Scientist: The target is a TNase-like domain-containing protein from Acidovorax.

Target sequence: MPLTTATLLCLVVAIHDGDSFRARCADVTRNEETFVAVRAIDAPEMRQPFGELSHKSLVNLCLIPQKVKLSNITVDVFGRTVADVECQGKDAATEQLRAGMAWYDPKVGLGYEALADVQLRAQAAGRGLWAQTSPLPPWDWRETRKKRP

Starting minibinder: EDEDEDEDEDEEEEAEKYGIRPRPRELVARLRALGISAEEAARALREQLEARPGLSRSTRLYVRVVGELLLQ

Colleague: All structures and binding effects here are computed by a model, not measured.

Scientist: In the model, does p.Glu13Leu/p.Glu16Asn tighten or loosen the complex?

Colleague: It loosens it. In the binder's first helix, Glu13 rests against target Lys146 and Glu16 forms a salt bridge with target Arg145. Neither replacement holds a contact, and losing acids beside this basic patch plausibly costs attraction.

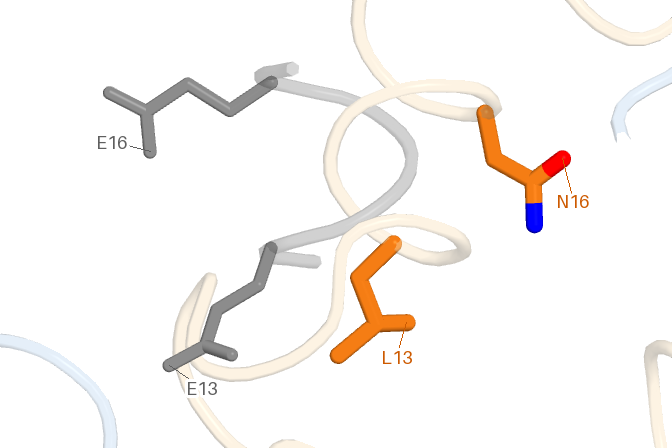
The p.Glu13Leu/p.Glu16Asn site, with old side chains gray and new ones orange; target residues, blue elsewhere, are too distant to draw. These views use one predicted model apiece and draw its polar contacts as dashes; a bond that most other predictions lack is treated as absent in the text.

Scientist: Is p.Lys17Ser/p.Pro22Leu worth pursuing?

Colleague: No, predicted binding is far worse. Ser17 trades lysine's packing against target Arg142 for a hydrogen bond to target Glu45. In the following loop, Leu22 loses proline's contact with target Gly79, and the binder shifts.

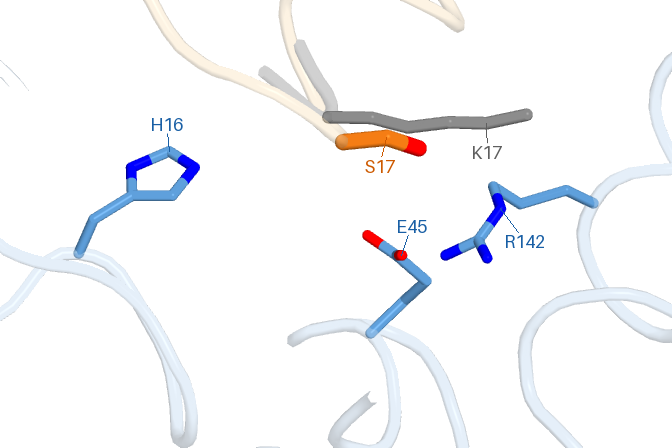
p.Lys17Ser with target His16, Glu45 and Arg142.

Scientist: Would p.Tyr18Ile/p.Ala33Asn bind better or worse than the parent sequence?

Colleague: Worse, the model predicts. Tyr18 lies against target Phe78 and Arg80, good partners for an aromatic ring, while Ile18 holds neither and the binder moves. Position 33, in the second helix, only grazes target Asp27 either way.

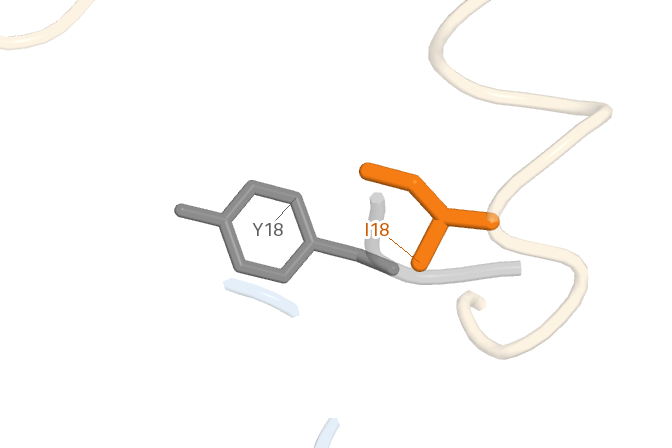
p.Tyr18Ile, with no target residue near enough to draw.

Scientist: Does p.Tyr18Trp/p.Arg30Lys help or hurt?

Colleague: It hurts predicted binding. Trp18 leaves tyrosine's partners to pack and hydrogen-bond with target His16 as the binder shifts, so a ring alone seems insufficient. Lys30 keeps arginine's hydrogen bond to the backbone of target Glu33 but loses target Val28.

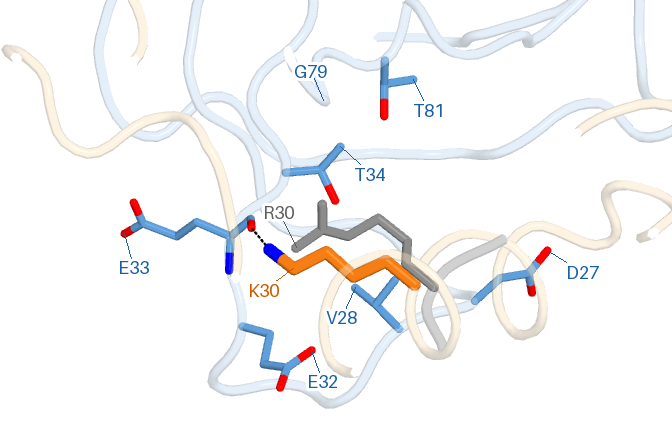
p.Arg30Lys with target Val28, Glu33 and neighbors.

Scientist: Where does p.Arg52Glu/p.Tyr62Ala land relative to the parent sequence?

Colleague: Below it, computationally. Loop residue Arg52 covers target Phe78, and Tyr62, in the fourth helix, covers target Gly79. Both shorter replacements lose contact and the binder repositions, suggesting that coverage of this target loop matters.

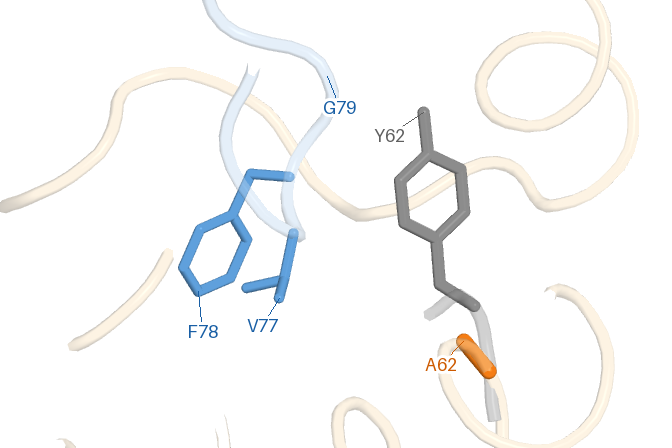
p.Tyr62Ala with target Val77, Phe78 and Gly79.

Scientist: Does p.Glu16Met/p.Gln48Glu tighten or loosen the modelled complex?

Colleague: It loosens it. Met16 cannot form the salt bridge to target Arg145. In the third helix, Glu48 keeps most of glutamine's contacts but loses the hydrogen bond to target Val75's backbone, perhaps because a carboxylate cannot donate one.

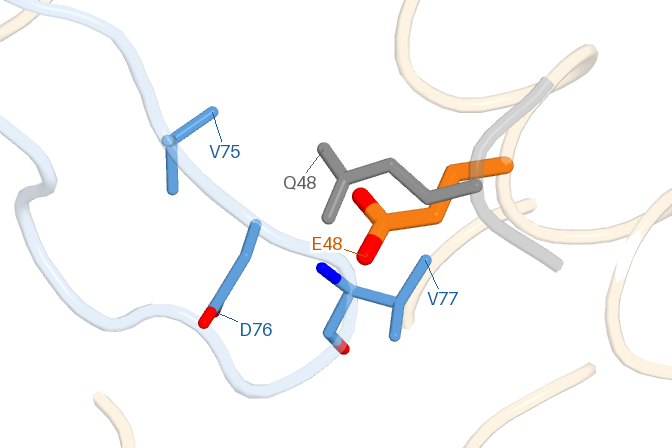
p.Gln48Glu with target Val75, Asp76 and Val77.

Scientist: Is p.Arg30Leu/p.Tyr62Ser worth pursuing?

Colleague: No, predicted binding falls sharply, with no reliable placement of the binder. Leucine lacks the polar tip arginine offers target Glu33, and serine lacks the ring that covers target Gly79, though either explanation is inference.

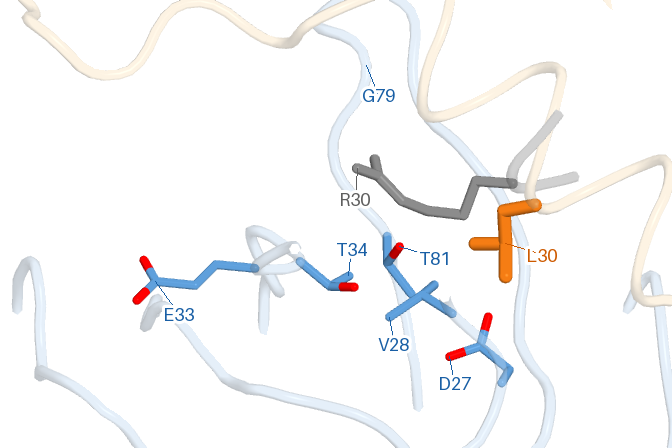
p.Arg30Leu overlaid on the parent's pose, with target Val28, Glu33 and neighbors.

Scientist: Would p.Gly19Pro/p.Arg30Lys bind better or worse?

Colleague: Worse, by prediction. Pro19 turns glycine's glancing contact with target Phe35 into packing, but Lys30 again loses target Val28. Binder Pro22 and Thr59 also lose contacts with the target's loop, possibly because proline constrains the binder's backbone.

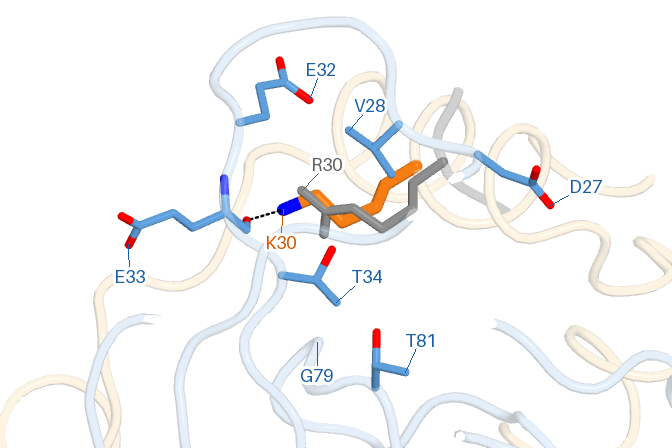
p.Arg30Lys with target Val28, Glu33 and neighbors.

Scientist: Does p.Lys17Asn/p.Val63Ile help or hurt?

Colleague: It hurts predicted binding badly, leaving the placement uncertain. In the parent sequence, Lys17 lies along target Arg142 despite their like charges, and Val63 meets target Val77. Asparagine may be too short, or isoleucine too bulky.

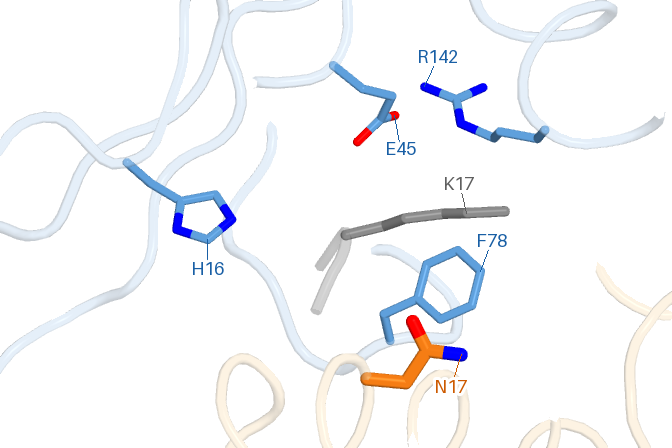
p.Lys17Asn overlaid on the parent's pose, with target His16, Glu45, Phe78 and Arg142.

Scientist: Where does p.Ala41Arg/p.Arg52Lys land?

Colleague: Far below the parent sequence in the model, without a dependable pose. Ala41, in the third helix, has no stable target contact, but arginine might crowd its surroundings. Lys52 keeps the charge while dropping the flat guanidinium group that could suit target Phe78.

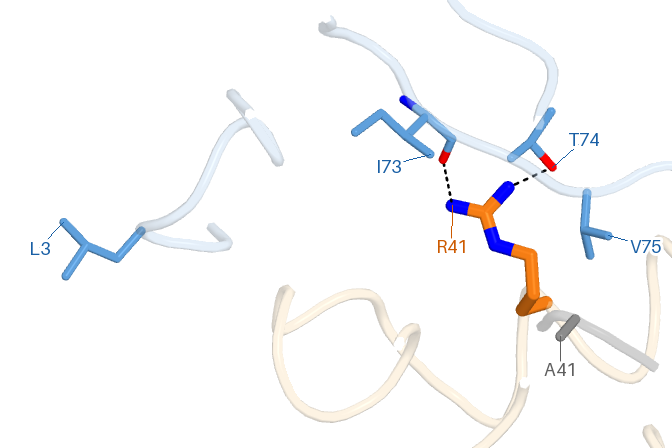
p.Ala41Arg with target Leu3, Ile73, Thr74 and Val75.

Scientist: In the model, does p.Arg21Met/p.Ala41Val tighten or loosen the complex?

Colleague: It loosens it greatly, and no convincing arrangement emerges. Loop residue Arg21 only brushes target Phe78 and Ala41 holds no partner, so contacts explain little. Both designs enlarging Ala41 fare badly, though each carries another substitution.

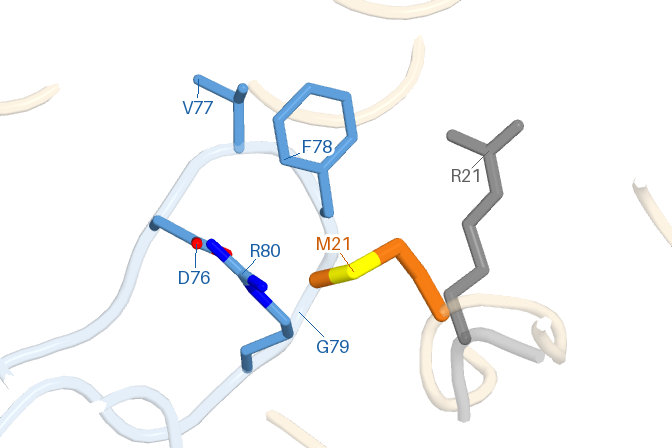
p.Arg21Met overlaid on the parent's pose, with target Phe78 and neighbors.

Scientist: Is p.Asp6Glu/p.Leu31Ile worth pursuing?

Colleague: Yes, predicted binding improves, and this becomes the parent sequence. Position 6 stays off the interface, while Ile31 packs against target Val75 as leucine does. Nearby, binder Leu34 gains packing with target Ile73 and a backbone hydrogen bond to target Thr4, although Arg30 releases target Glu33. Isoleucine's shape may reseat the second helix.

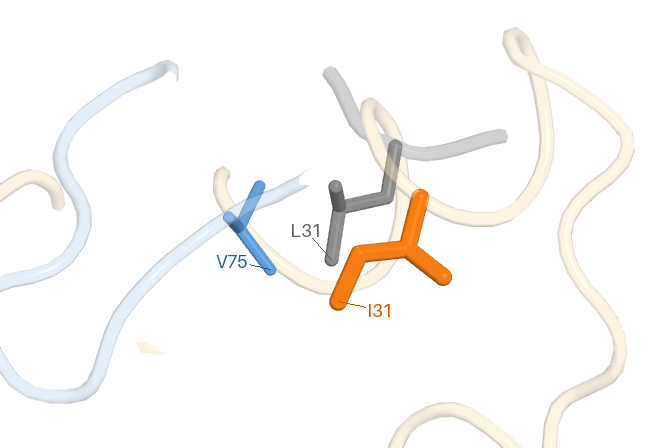
p.Leu31Ile with target Val75.

Scientist: Would p.Arg21Lys/p.Glu40Pro bind better or worse than that?

Colleague: Better, the model predicts, so both substitutions carry forward. Lys21 rests against target Phe78, which arginine only skims, plausibly laying its hydrocarbon chain on the ring. Pro40 trades glutamate's packing with target Pro2 for a faint touch on target Leu3, but may steady the start of the third helix.

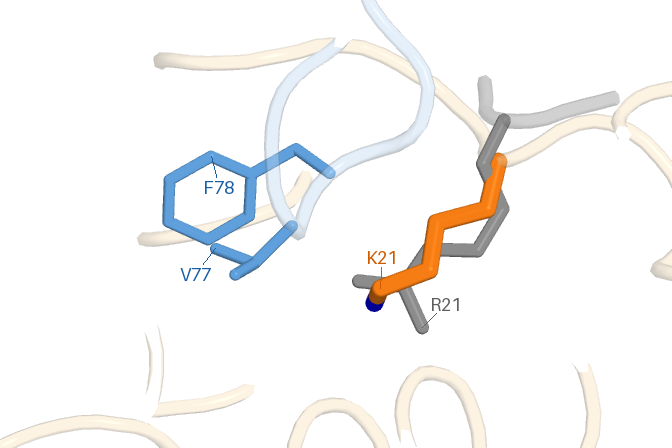
p.Arg21Lys with target Val77 and Phe78.

Scientist: Does p.Glu13Ile/p.Leu49Ser help or hurt?

Colleague: It helps predicted binding and gives the new parent sequence. Glu13 has no lasting contact by this stage, whereas Ile13 nestles against target Arg142, Arg145 and Lys146, presumably along their nonpolar stems. Binder Glu16 regains its salt bridge, and Glu9 reaches target Lys147. Position 49 hardly touches target Val77 either way. The earlier Leu13 makes no such contacts, so shape or surrounding sequence probably matters.

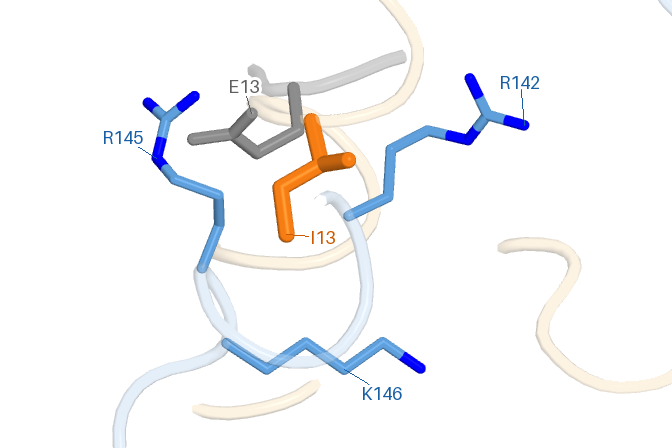
p.Glu13Ile with target Arg142, Arg145 and Lys146.

Scientist: Where does p.Leu45Trp/p.Ser49Asp land?

Colleague: Far below the parent sequence, computationally. Trp45 keeps leucine's partners, target Met1, Val75, Asp76 and Val77, while Asp49 loses only a marginal contact. That hardly explains the drop, though tryptophan's bulk or aspartate's charge may fit poorly.

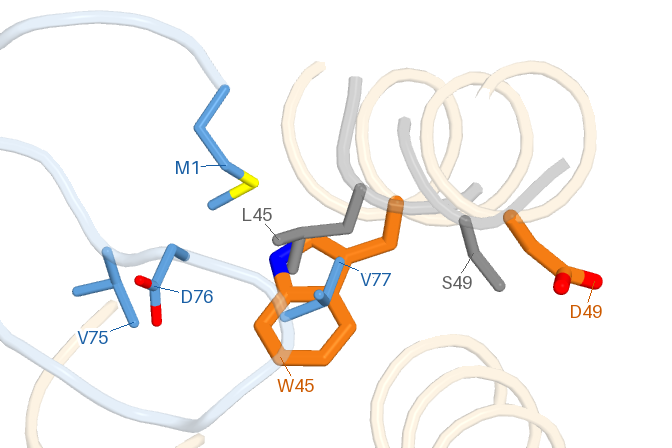
p.Leu45Trp/p.Ser49Asp with target Met1, Val75, Asp76 and Val77.

Scientist: Does p.Ile36Arg/p.Thr59Ala tighten or loosen the modelled complex?

Colleague: It loosens it markedly. Loop residue Arg36 swaps isoleucine's packing with target Pro2 for a hydrogen bond to target Ile73's backbone. Ala59 scarcely reaches target Val77 and Phe78, which threonine packs against. Binder Ile31 and Leu34 also lose packing, which new polar contacts apparently cannot offset.

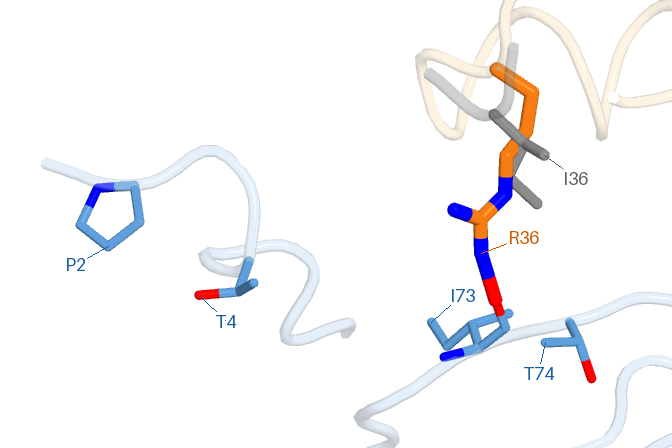
p.Ile36Arg with target Pro2, Thr4, Ile73 and Thr74.

Scientist: Is p.Ile13Glu/p.Thr59Gln worth pursuing?

Colleague: No, predicted binding is much worse. Glu13 retains only a slight touch on target Arg145, and Glu16's salt bridge disappears. Gln59 keeps target Phe78 but replaces packing on target Val77 with a hydrogen bond to its backbone. Both substitutions sacrifice nonpolar contact, a likely cost.

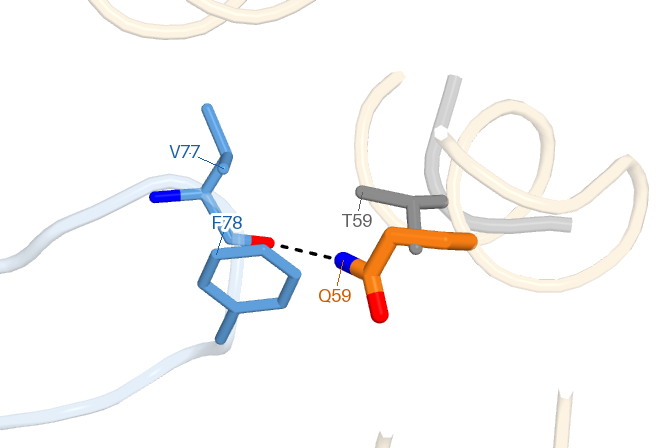
p.Thr59Gln with target Val77 and Phe78.

Scientist: Would p.Gln48Arg/p.Thr59Asp bind better or worse?

Colleague: Far worse in the prediction, with no trustworthy pose. Gln48 now only grazes target Met1 and Val77, while Thr59 sits against target Val77 and Phe78. Both substitutions bring charge near hydrophobic residues, and aspartate there may be especially costly.

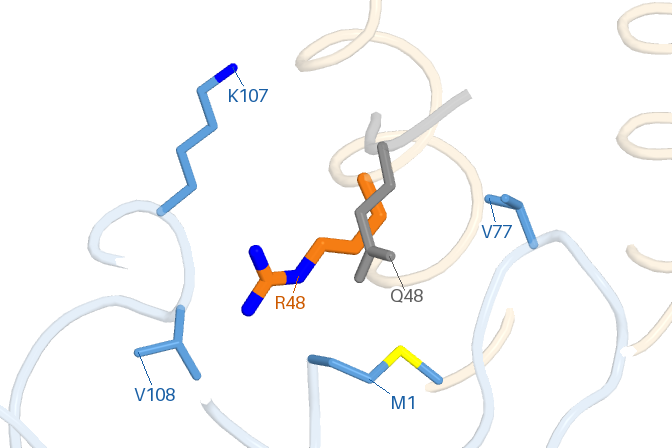
p.Gln48Arg overlaid on the parent's pose, with target Met1, Val77, Lys107 and Val108.

Scientist: Which design is best overall?

Colleague: The one carrying p.Asp6Glu/p.Glu13Ile/p.Arg21Lys/p.Leu31Ile/p.Glu40Pro/p.Leu49Ser. It is predicted to bind far better than the start, with a confidently modelled interface.

Final sequence: EDEDEEEDEDEEIEAEKYGIKPRPRELVARIRALGISAEPAARALREQSEARPGLSRSTRLYVRVVGELLLQ

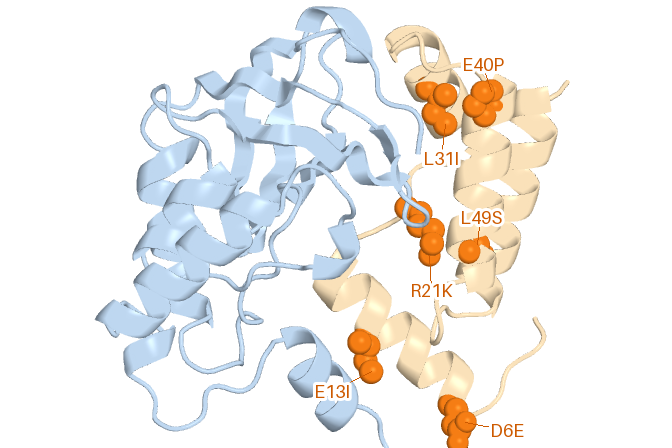
The final complex, with the target pale blue, the binder pale orange and side chains that differ from the start as orange spheres.

Scientist: What does this target want from a binder?

Colleague: The predictions favor close packing around target Val75 through Gly79. On the binder, that means aliphatic residues at 27, 31, 45, 55 and 63, compact Thr59 and Pro22, and Tyr18, Lys21 and Arg52 against target Phe78. Hydrophobic Leu34 and Ile36 cover the target's N-terminal region.

At the target's basic patch, they favor binder Ile13 for packing, with acidic Asp10 and Glu16 for salt bridges. Binder Lys17 ends up pairing with target Asp17, Asp19 and Asp42.

They disfavor shortening binder Lys17, replacing Glu16, Tyr18, Arg30 or Thr59, enlarging Ala41 or Leu45, and trading packing for hydrogen bonds. Every design changes two residues, so each single-position preference remains an inference.